Researcher: The target is a YgjP-like metallopeptidase domain-containing protein from bacterium 1XD42-8, and the chain shown may be only one of its domains. The starting binder is a minibinder of 63 residues.

Target sequence: MQINLSGNKYTVEKKPNRIVLTAPEGATTEGKEQALTEWYRTELKRVLKPVFDDCKTRTGIDAEEVRIKKMKTRWGTCNIEKRRIWVNLQLVKKPPECLEYIIIHELVHLIESTHTNRFSALVEEHCPTWKDAKKLLTELPLDYIEKGDIFGDEE

Starting binder: QDERIEIYDYFKNGKLYQFIVEERNGKYSLKYYLFGKKYPFKNLTREEVEEIFEKAIKIIDSQ

Modelled complex:
């Protein structure tokens, strides 16, 4: 995948056991991080579409749109009024069942806005593996990748 | 003269460890976050990088 940022051309290639970012000479740490973030966003968008369509079909619950953003404290959110779901960019680094669980969890908020017994029953009905996914997300609730974690701390 | 950055993900017990290698002109610099720390090894051969990865994985597995 080729990524153009501020006149610089980056290439990102996924290998079986690694990701290879190729940057032009003199690329800044910030530019390399931005290119990698854009690759992760594109990869999550690619995976998100078929997973969301499957979750929509399985639950019978429709949302107007699903969007991706990096979040500090949550794996997803739901704007019930706009019928819009946000998923955390960091889900691209988690097992696929985590993304499925978060999407179903946020879709169920469109018909049961609070975490009632009915909410839990609906999530379990449509996502039988939800306990395993929740456990994975709780044990590593969010990546501890802070600004500069990948390419920072050059000191 | 491009830079190559290789990112390896190792999952152990629900934790993500990332190994980051920067390559330029056949020489490797290990930018690696073990336990949240960076290891700025420079001018390594590919074999030396692989040895460091093996040692790091053994440390992670011993926890």
């Amino acid at each position: 995948m080729q990524i153009n940022l501020s006149g610089n051309k980056y290439t990102v290639e996924k290998k079986p056991n690694r990701i290879v970012l190729t940057a032009p000479e003199g690329a800044t740490t910030e530019g390399k991080e931005q290119a990698l973030t854009e690759w992760y966003r594109t990869e999550l968008k690619r995976v998100l579409k078929p997973v969301f369509d499957d979750c929509k079909t399985r639950t019978g619950i429709d949302a107007e749109e699903v969007r991706i953003k990096k979040m500090k404290t949550r794996w997803g959110t739901c704007n019930i009024e706009k019928r819009r779901i946000w998923v955390n960019l960091q889900l691209v680094k988690k097992p696929p069942e985590c993304l499925e669980y978060i999407i179903i969890h946020e879709l169920v908020h469109l018909i049961e806005s609070t975490h009632t017994n009915r909410f839990s029953a609906l999530v379990e009905e449509h996502c039988p593996t939800w306990k395993d996914a929740k456990k994975l997300l709780t044990e590593l609730p969010l990546d501890y990748i802070e600004k500069g974690d990948i390419f920072g701390d050059e000191e | 003269q491009d830079e190559r950055i290789e990112i390896y993900d190792y999952f152990k017990n629900g934790k993500l460890y990332q190994f980051i290698v920067e390559e330029r002109n056949g020489k490797y610099s290990l930018k690696y976050y073990l336990f949240g720390k960076k290891y700025p090894f420079k001018n390594l051969t590919r074999e030396e990088v692989e040895e460091i990865f093996e040692k790091a994985i053994k440390i992670i597995d011993s926890q």

Which part of the target does this binder address?

Modeller: It sits along a target strand running from Arg18 to Ala23. The binder's first strand pairs backbone to backbone with the target's Ile19, Leu21 and Ala23. Around that core, binder Ile5 and Ile7 reach the target's Leu21 and Leu36, while binder Glu3 and Glu22 form salt bridges with the target's Lys32. Binder Glu6 does the same with the target's Arg18. No laboratory measurements stand behind any of this: the structures and the binding effects are all computational predictions.

Researcher: The first mutant has arginine in place of Lys15, on the binder's second strand. Which direction does binding move?

Modeller: Upward, in the prediction, by a plain margin, so Arg15 enters the reference. The contacts do not explain it. Lysine and arginine are both positively charged, and each only grazes the target's Leu140.

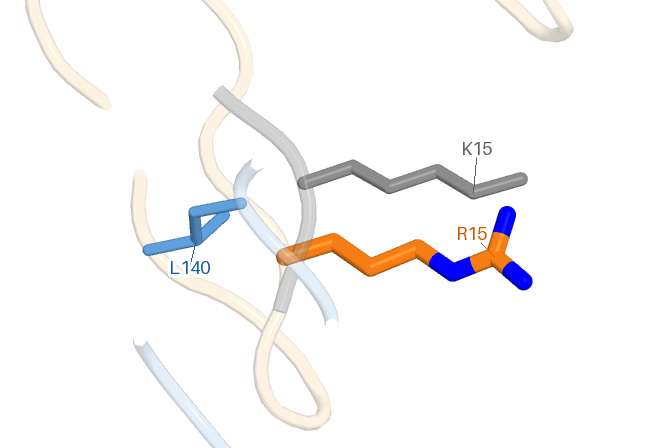
Arginine in place of the binder's Lys15, near the target's Leu140; the old side chain is gray, the new one orange and the target's residues blue. In every panel, a dashed line is a polar contact in that particular model; only those that persist from model to model count as bonds in the text.

Researcher: The next mutant carries two substitutions: aspartate in place of Glu6 on the first strand, and histidine in place of Leu16 on the second. Would you expect the pair to help this binder engage the target?

Modeller: Yes, the pair is predicted to help by a large margin, and both substitutions join the reference. Asp6 keeps the salt bridge to the target's Arg18 and the contact with Val20. Leu16 only brushes Lys93, Lys94 and Leu140, whereas His16 rests against Lys93, Lys94 and Pro141, hydrogen-bonds to Lys94, and has a backbone hydrogen bond to Glu139. The binder also shifts, bringing Ile5 against the target's Tyr144. A polar ring probably suits this lysine-rich edge better than leucine, but the two substitutions are not separated here.

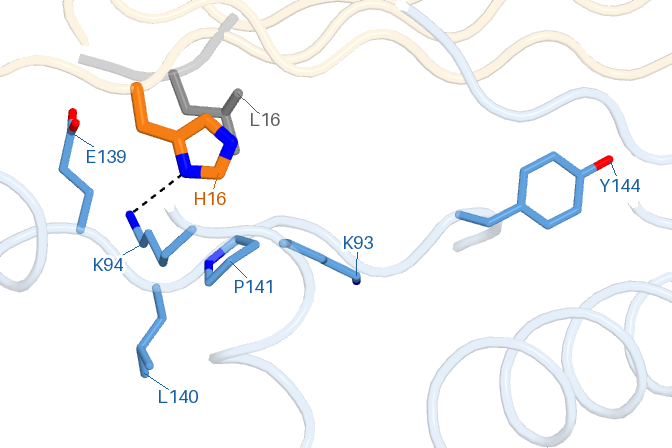
Histidine in place of the binder's Leu16, with the target's Lys93, Lys94, Glu139, Leu140, Pro141 and Tyr144.

Researcher: Now lysine in place of Gln1, in the loop that opens the binder. Does this substitution damage binding to the target?

Modeller: It doesn't; predicted binding is stable, and the reference stays as it is. Gln1 only skims the target's Glu25, while Lys1 makes a backbone hydrogen bond to it. Since that bond comes from the backbone, the new side chain has no clear role in it, which may be why little changes.

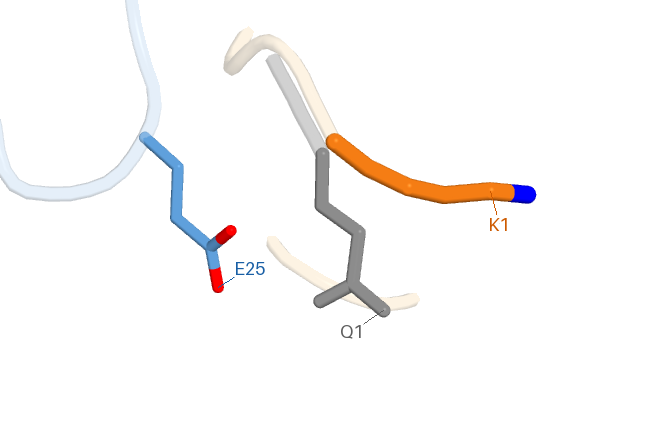
Lysine in place of the binder's Gln1, beside the target's Glu25.

Researcher: Take leucine in place of Gln18, in the middle of the second strand. Does this mutant bind the target less or more avidly than the reference?

Modeller: Far less avidly, by prediction, so Gln18 remains. Its side chain lies against the target's Pro141 and Leu142 and hydrogen-bonds to the backbone of Leu142. Leu18 turns to Tyr144 instead, and the binder shifts, with Phe11 leaving the target's Lys94 and Pro95. A likely reason is that leucine cannot replace the hydrogen bond.

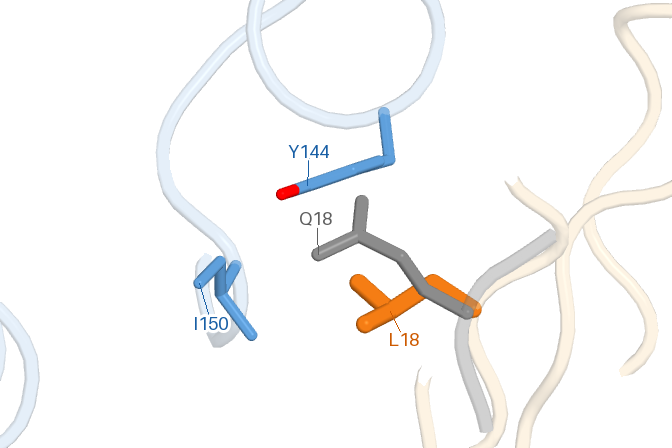
Leucine in place of the binder's Gln18, with the old binder laid onto the new pose and the target's Tyr144 and Ile150 drawn.

Researcher: Two substitutions on the first strand come next: methionine in place of Glu3 and asparagine in place of Tyr8. Gain, loss, or neutral with respect to binding?

Modeller: Loss, and a large one in the prediction; the reference is unchanged. Glu3 has a salt bridge with the target's Lys32 and a side-chain hydrogen bond to the backbone of Gly26. Met3 keeps only the backbone pairing with Ala23. Tyr8 lies against the target's Asn17 and Arg18, which Asn8 scarcely reaches. Losing the negative charge opposite Lys32 probably hurts, but the mutant cannot say how the damage divides between the two positions.

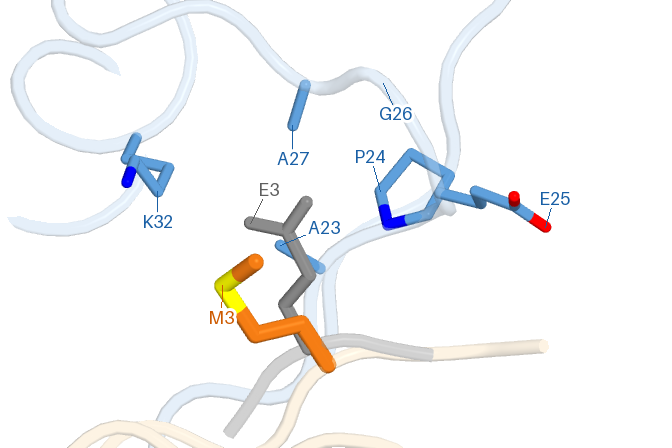
Methionine in place of the binder's Glu3, with the target's Ala23, Pro24, Glu25, Gly26, Ala27 and Lys32.

Researcher: On the third strand, consider leucine in place of Lys31. Can that be regarded as beneficial for engagement of the target?

Modeller: Yes, it is predicted to be beneficial, by a plain margin, and Leu31 enters the reference. Lys31 has a salt bridge with the target's Asp149, and that is given up. Leu31 settles against the target's Lys147 instead, and the neighboring Ile20 reaches Lys147 too. Perhaps it helps to take a positive charge away from the neighborhood of Lys147.

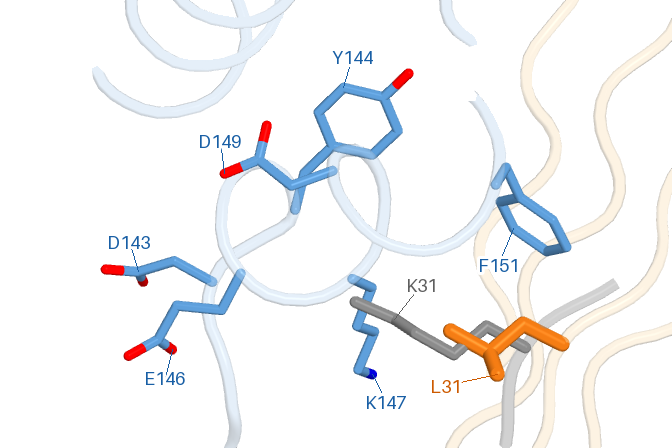
Leucine in place of the binder's Lys31, with the target's Asp143, Tyr144, Glu146, Lys147, Asp149 and Phe151.

Researcher: Back on the second strand, a mutant pairs asparagine in place of His16 with serine in place of Arg24. Which direction does binding move?

Modeller: Sharply downward, in the prediction, and neither substitution is kept. Asn16 merely grazes the target's Lys93, Leu140 and Asp143, without the hydrogen bond to Lys94 or the firm contact with Pro141 that His16 has. Position 24 has no lasting target contact before or after. The binder also shifts, and Ile5 leaves the target's Tyr144. The smaller side chain at 16 is the likelier culprit, though this mutant alone cannot prove it.

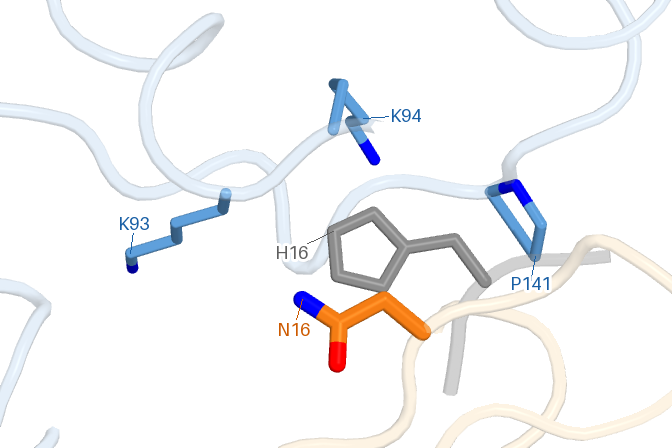
Asparagine in place of the binder's His16, with the target's Lys93, Lys94 and Pro141.

Researcher: Arg4, on the first strand, lies near the target's Arg18. Would you expect glutamate in place of Arg4 to help this binder engage the target?

Modeller: No, it is predicted to hinder engagement severely, so Arg4 stays. Charge alone would suggest the opposite, since the substitution removes a like-charged neighbor of Arg18. Both side chains lie against the target's Val20. Elsewhere, binder Tyr8 loses Asn17 and Ile20 loses Lys147, but these contacts do not explain so large a drop.

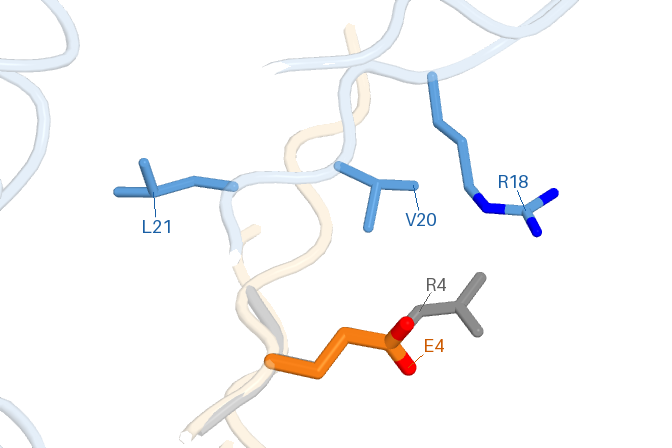
Glutamate in place of the binder's Arg4, with the target's Arg18, Val20 and Leu21.

Researcher: The next mutant has phenylalanine in place of Tyr8 and lysine in place of Glu22. Does the combination damage binding to the target?

Modeller: It does; predicted binding suffers plainly, and the reference stands. Phe8 keeps Tyr8's contacts with the target's Asn17 and Arg18. At 22 much changes: Glu22 has a salt bridge with the target's Lys32 and a hydrogen bond to Tyr144, while Lys22 turns to the backbone of Asp149, Ile150 and Gly152 and a salt bridge with Glu154. A lysine cannot pair with Lys32, which may outweigh the new bonds. The two substitutions are not tested apart.

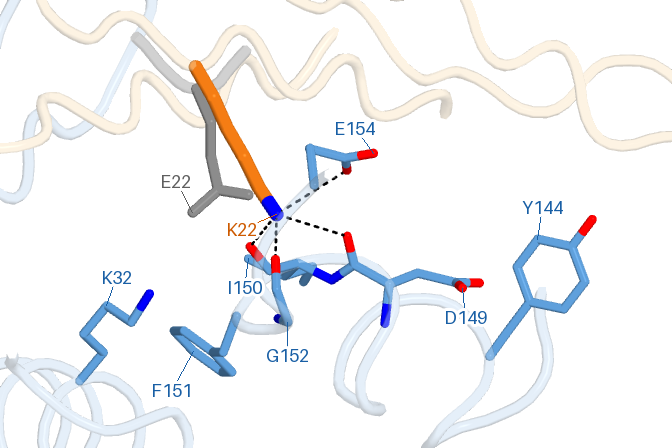
Lysine in place of the binder's Glu22, with the target's Lys32, Tyr144, Asp149, Ile150, Phe151, Gly152 and Glu154.

Researcher: On the fourth strand, take leucine in place of Phe41. Does this mutant bind less or more avidly than the reference?

Modeller: Less avidly, by a plain margin in the prediction, so Phe41 is retained. Neither side chain has a lasting contact with the target. Binder Ile20 and Leu31 both lose the target's Lys147, so the effect appears indirect. Leucine lacks the aromatic ring, and it may support the neighboring strands less well.

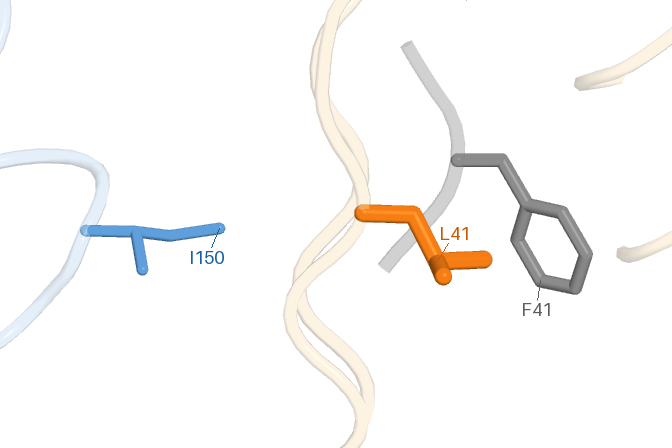
Leucine in place of the binder's Phe41, with the target's Ile150.

Researcher: Position 16 again, this time tyrosine in place of His16 and nothing else. Gain, loss, or neutral?

Modeller: Loss, again a large one by prediction, and His16 stays. Tyr16 lies against the target's Lys93 and Leu140 but gives up Pro141 and the hydrogen bond to Lys94. Binder Asn13 also loses its backbone hydrogen bond to Lys135, and Ile5 loses Tyr144. An aromatic ring is evidently not enough here; tyrosine's greater size may be what disturbs the fit.

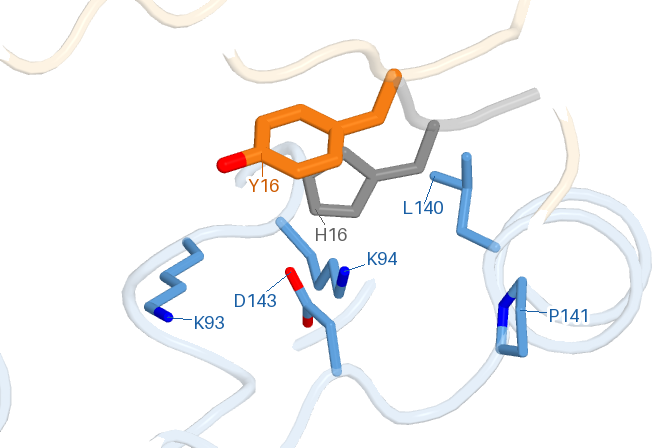
Tyrosine in place of the binder's His16, with the target's Lys93, Lys94, Leu140, Pro141 and Asp143.

Researcher: Ile7 is central to the first strand. Can serine in its place be regarded as beneficial for engagement of the target?

Modeller: No, it is predicted to be strongly detrimental. Ile7 pairs through its backbone with the target's Ile19 and lays its side chain against Leu36. With Ser7, the model cannot place the binder reliably, so there are no new contacts to interpret. Serine is small and polar, and probably leaves the greasy contact with Leu36 unfilled. The reference keeps Ile7.

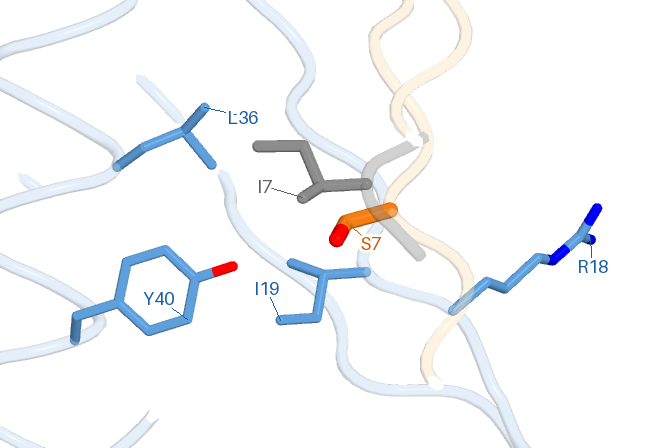
Serine in place of the binder's Ile7, with the target's Arg18, Ile19, Leu36 and Tyr40.

Researcher: On the third strand, isoleucine in place of Ser29. Which direction does binding move?

Modeller: Downward, and far, in the prediction; Ser29 remains. Ser29 rests against the target's Phe151, whereas Ile29 meets Ile150. At the other end of the interface, His16 and Gln18 both lose the target's Pro141, and Asn13 loses its backbone hydrogen bond to Lys135. The bulkier side chain may push the binder out of its best fit.

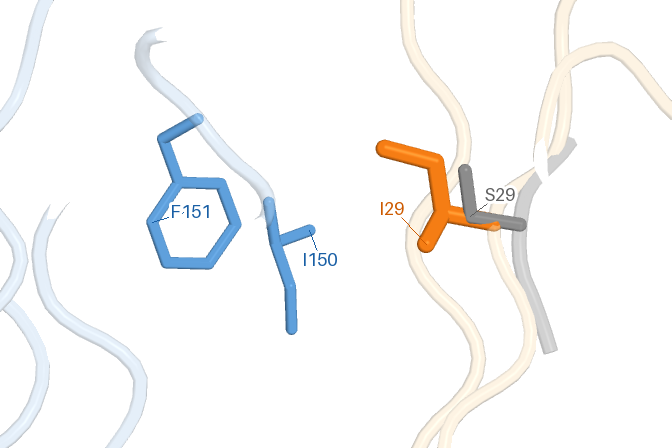
Isoleucine in place of the binder's Ser29, with the target's Ile150 and Phe151.

Researcher: Return to position 7, with alanine in place of Ile7. Would you expect this to help the binder engage the target?

Modeller: No, it is predicted to hinder engagement severely, and once more no trustworthy placement emerges. Alanine is nonpolar, unlike serine, yet the result is similar. That points to lost bulk against the target's Leu36, rather than polarity alone, as the likely problem. Ile7 stays in the reference.

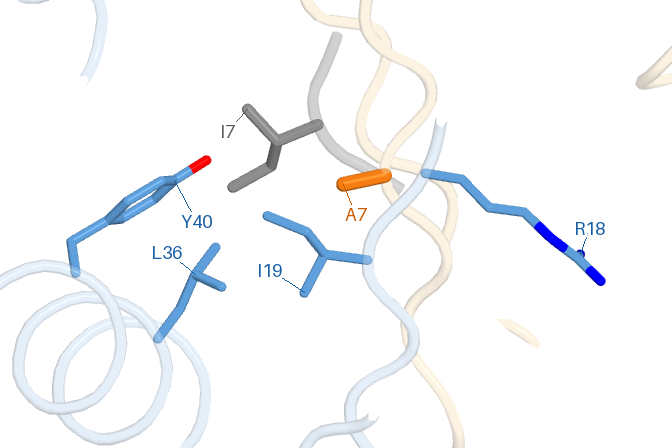
Alanine in place of the binder's Ile7, with the target's Arg18, Ile19, Leu36 and Tyr40.

Researcher: Methionine in place of Gln18 offers a longer, more flexible side chain than leucine. Does it damage binding to the target?

Modeller: It does; predicted binding suffers badly, and Gln18 is kept. In the current reference, Gln18 touches the target's Pro141 and Lys147 and hydrogen-bonds to the backbone of Leu142. Met18 moves to Tyr144, as Leu18 does, and Glu22 loses its hydrogen bond to that tyrosine. Methionine, too, probably fails for want of the bond to Leu142.

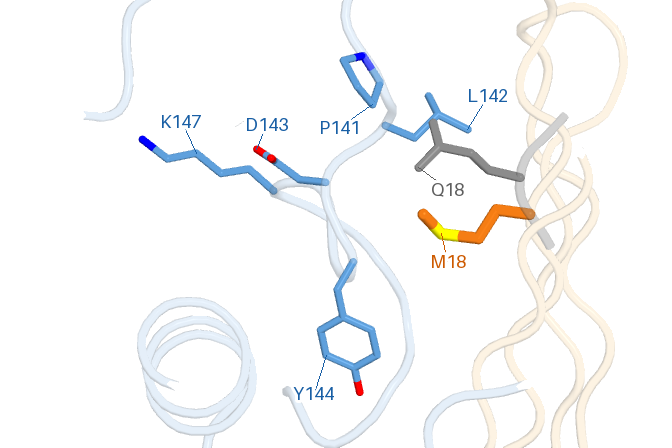
Methionine in place of the binder's Gln18, with the target's Pro141, Leu142, Asp143, Tyr144 and Lys147.

Researcher: On the fourth strand, glutamate in place of Pro40. Less or more avid than the reference?

Modeller: Less avid, plainly so in the prediction, and Pro40 stays. Pro40 just grazes the target's Ile150, and Glu40 has no lasting contact. Binder Lys38 gains a salt bridge with Asp149, but Ser29 loses Phe151 and His16 loses Pro141. Why a change at this edge should reach so far is not clear from the contacts.

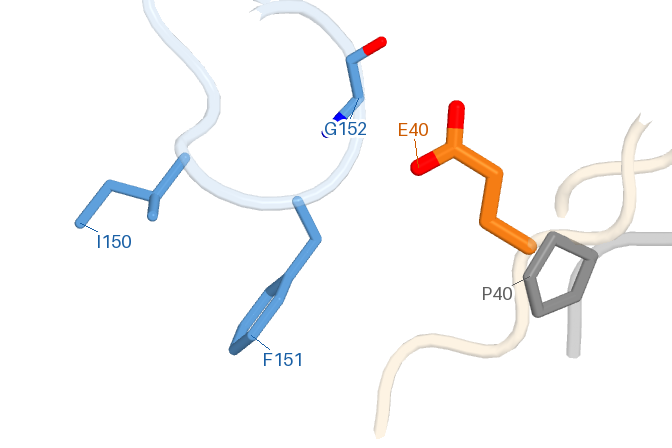
Glutamate in place of the binder's Pro40, with the target's Ile150, Phe151 and Gly152.

Researcher: Nearby, serine in place of Lys38. Gain, loss, or neutral with respect to binding?

Modeller: Loss, of plain size in the prediction; the reference is unchanged. Lys38 has no lasting target contact, and Ser38 only skims Ile150. Nothing in these contacts accounts for the drop.

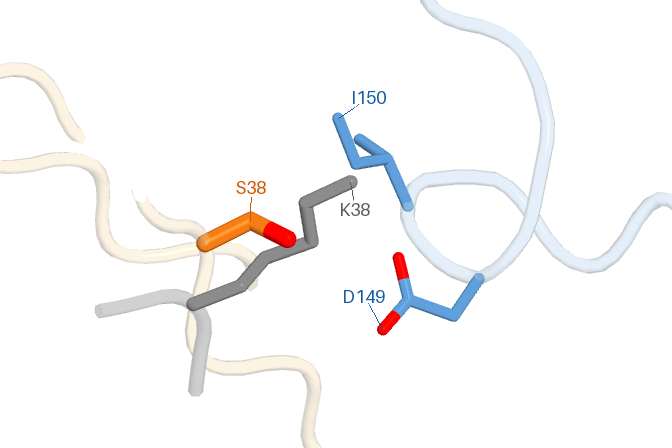
Serine in place of the binder's Lys38, with the target's Asp149 and Ile150.

Researcher: Leu30 lies on the third strand. Can arginine in its place be regarded as beneficial for engagement?

Modeller: No, it is predicted to be strongly detrimental, and the model finds no dependable placement for the binder. Leu30 has no lasting contact with the target, so its role is probably within the binder, where a charged side chain would suit a nonpolar setting poorly. Leu30 stays.

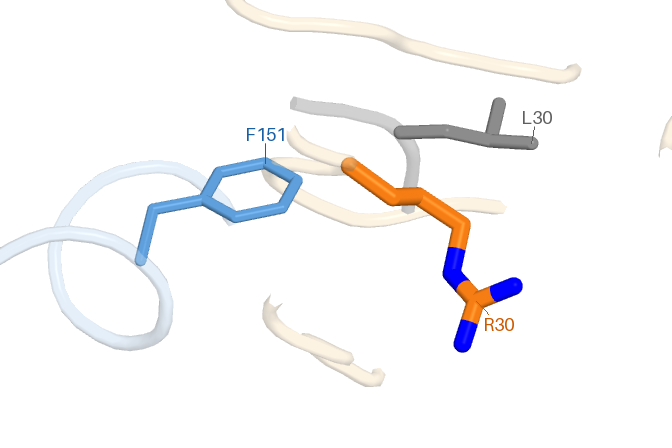
Arginine in place of the binder's Leu30, with the mutant laid onto the earlier design's pose and the target's Phe151 drawn.

Researcher: One more residue at position 18: tyrosine in place of Gln18. Which direction does binding move?

Modeller: Downward, by a large margin in the prediction. Tyr18 lies against the target's Lys93 and loses Pro141, Lys147 and the hydrogen bond to the backbone of Leu142. The binder shifts, and Glu3 loses its bond to the backbone of Gly26. Tyrosine is able to hydrogen-bond, but no such bond to Leu142 appears; its bulky ring probably does not fit where glutamine does.

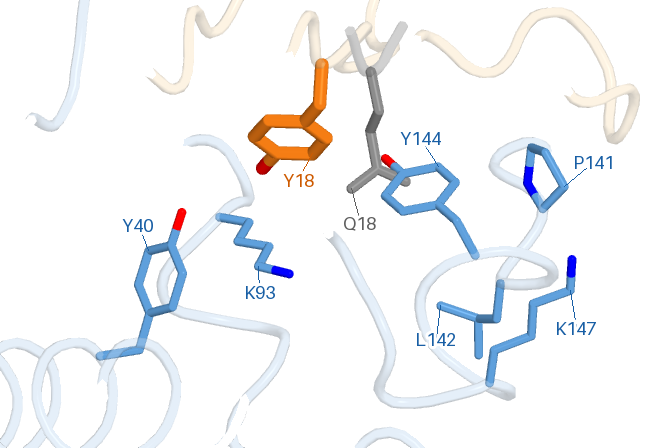
Tyrosine in place of the binder's Gln18, with the target's Tyr40, Lys93, Pro141, Leu142, Tyr144 and Lys147.

Researcher: Which design is the best overall, then?

Modeller: The reference with Asp6, Arg15, His16 and Leu31, which is predicted to bind far better than the start. Its modelled interface is confident, though whether it really binds is unknown.

Final binder: QDERIDIYDYFKNGRHYQFIVEERNGKYSLLYYLFGKKYPFKNLTREEVEEIFEKAIKIIDSQ

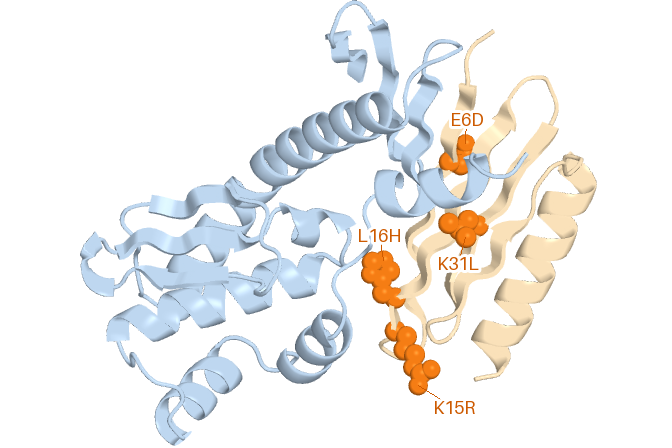
The whole final complex, with the target in pale blue, the binder in pale orange, and the side chains that differ from the start as orange spheres.

Researcher: What does this target want from a binder?

Modeller: The predictions favor a first strand that pairs with the target's Ile19, Leu21 and Ala23, with a bulky nonpolar side chain at 7 against Leu36; serine and alanine both fail there. They favor acids facing the target's basic residues: Glu3 and Glu22 toward Lys32, and Asp6 toward Arg18. The evidence at 3 and 22 comes from paired substitutions, and Asp6 arrived together with His16, so its own share is unknown. Arg4 is best left alone, although charge would argue otherwise.

On the second strand, position 16 favors histidine beside Lys93, Lys94 and Pro141, with tyrosine alone clearly worse and asparagine worse in a pair. Position 18 favors glutamine, whose side chain bonds to the backbone of Leu142; leucine, methionine and tyrosine all lose that bond. On the third strand, a small side chain suits 29, near Phe151, and leucine suits 31, near Lys147.

Avoid a charge at Leu30, and be wary of changing Lys38, Pro40 or Phe41, which touch the target little or not at all yet are predicted to weaken binding when replaced. Position 1 looks tolerant of lysine, and arginine is favored at 15 for reasons the contacts do not show.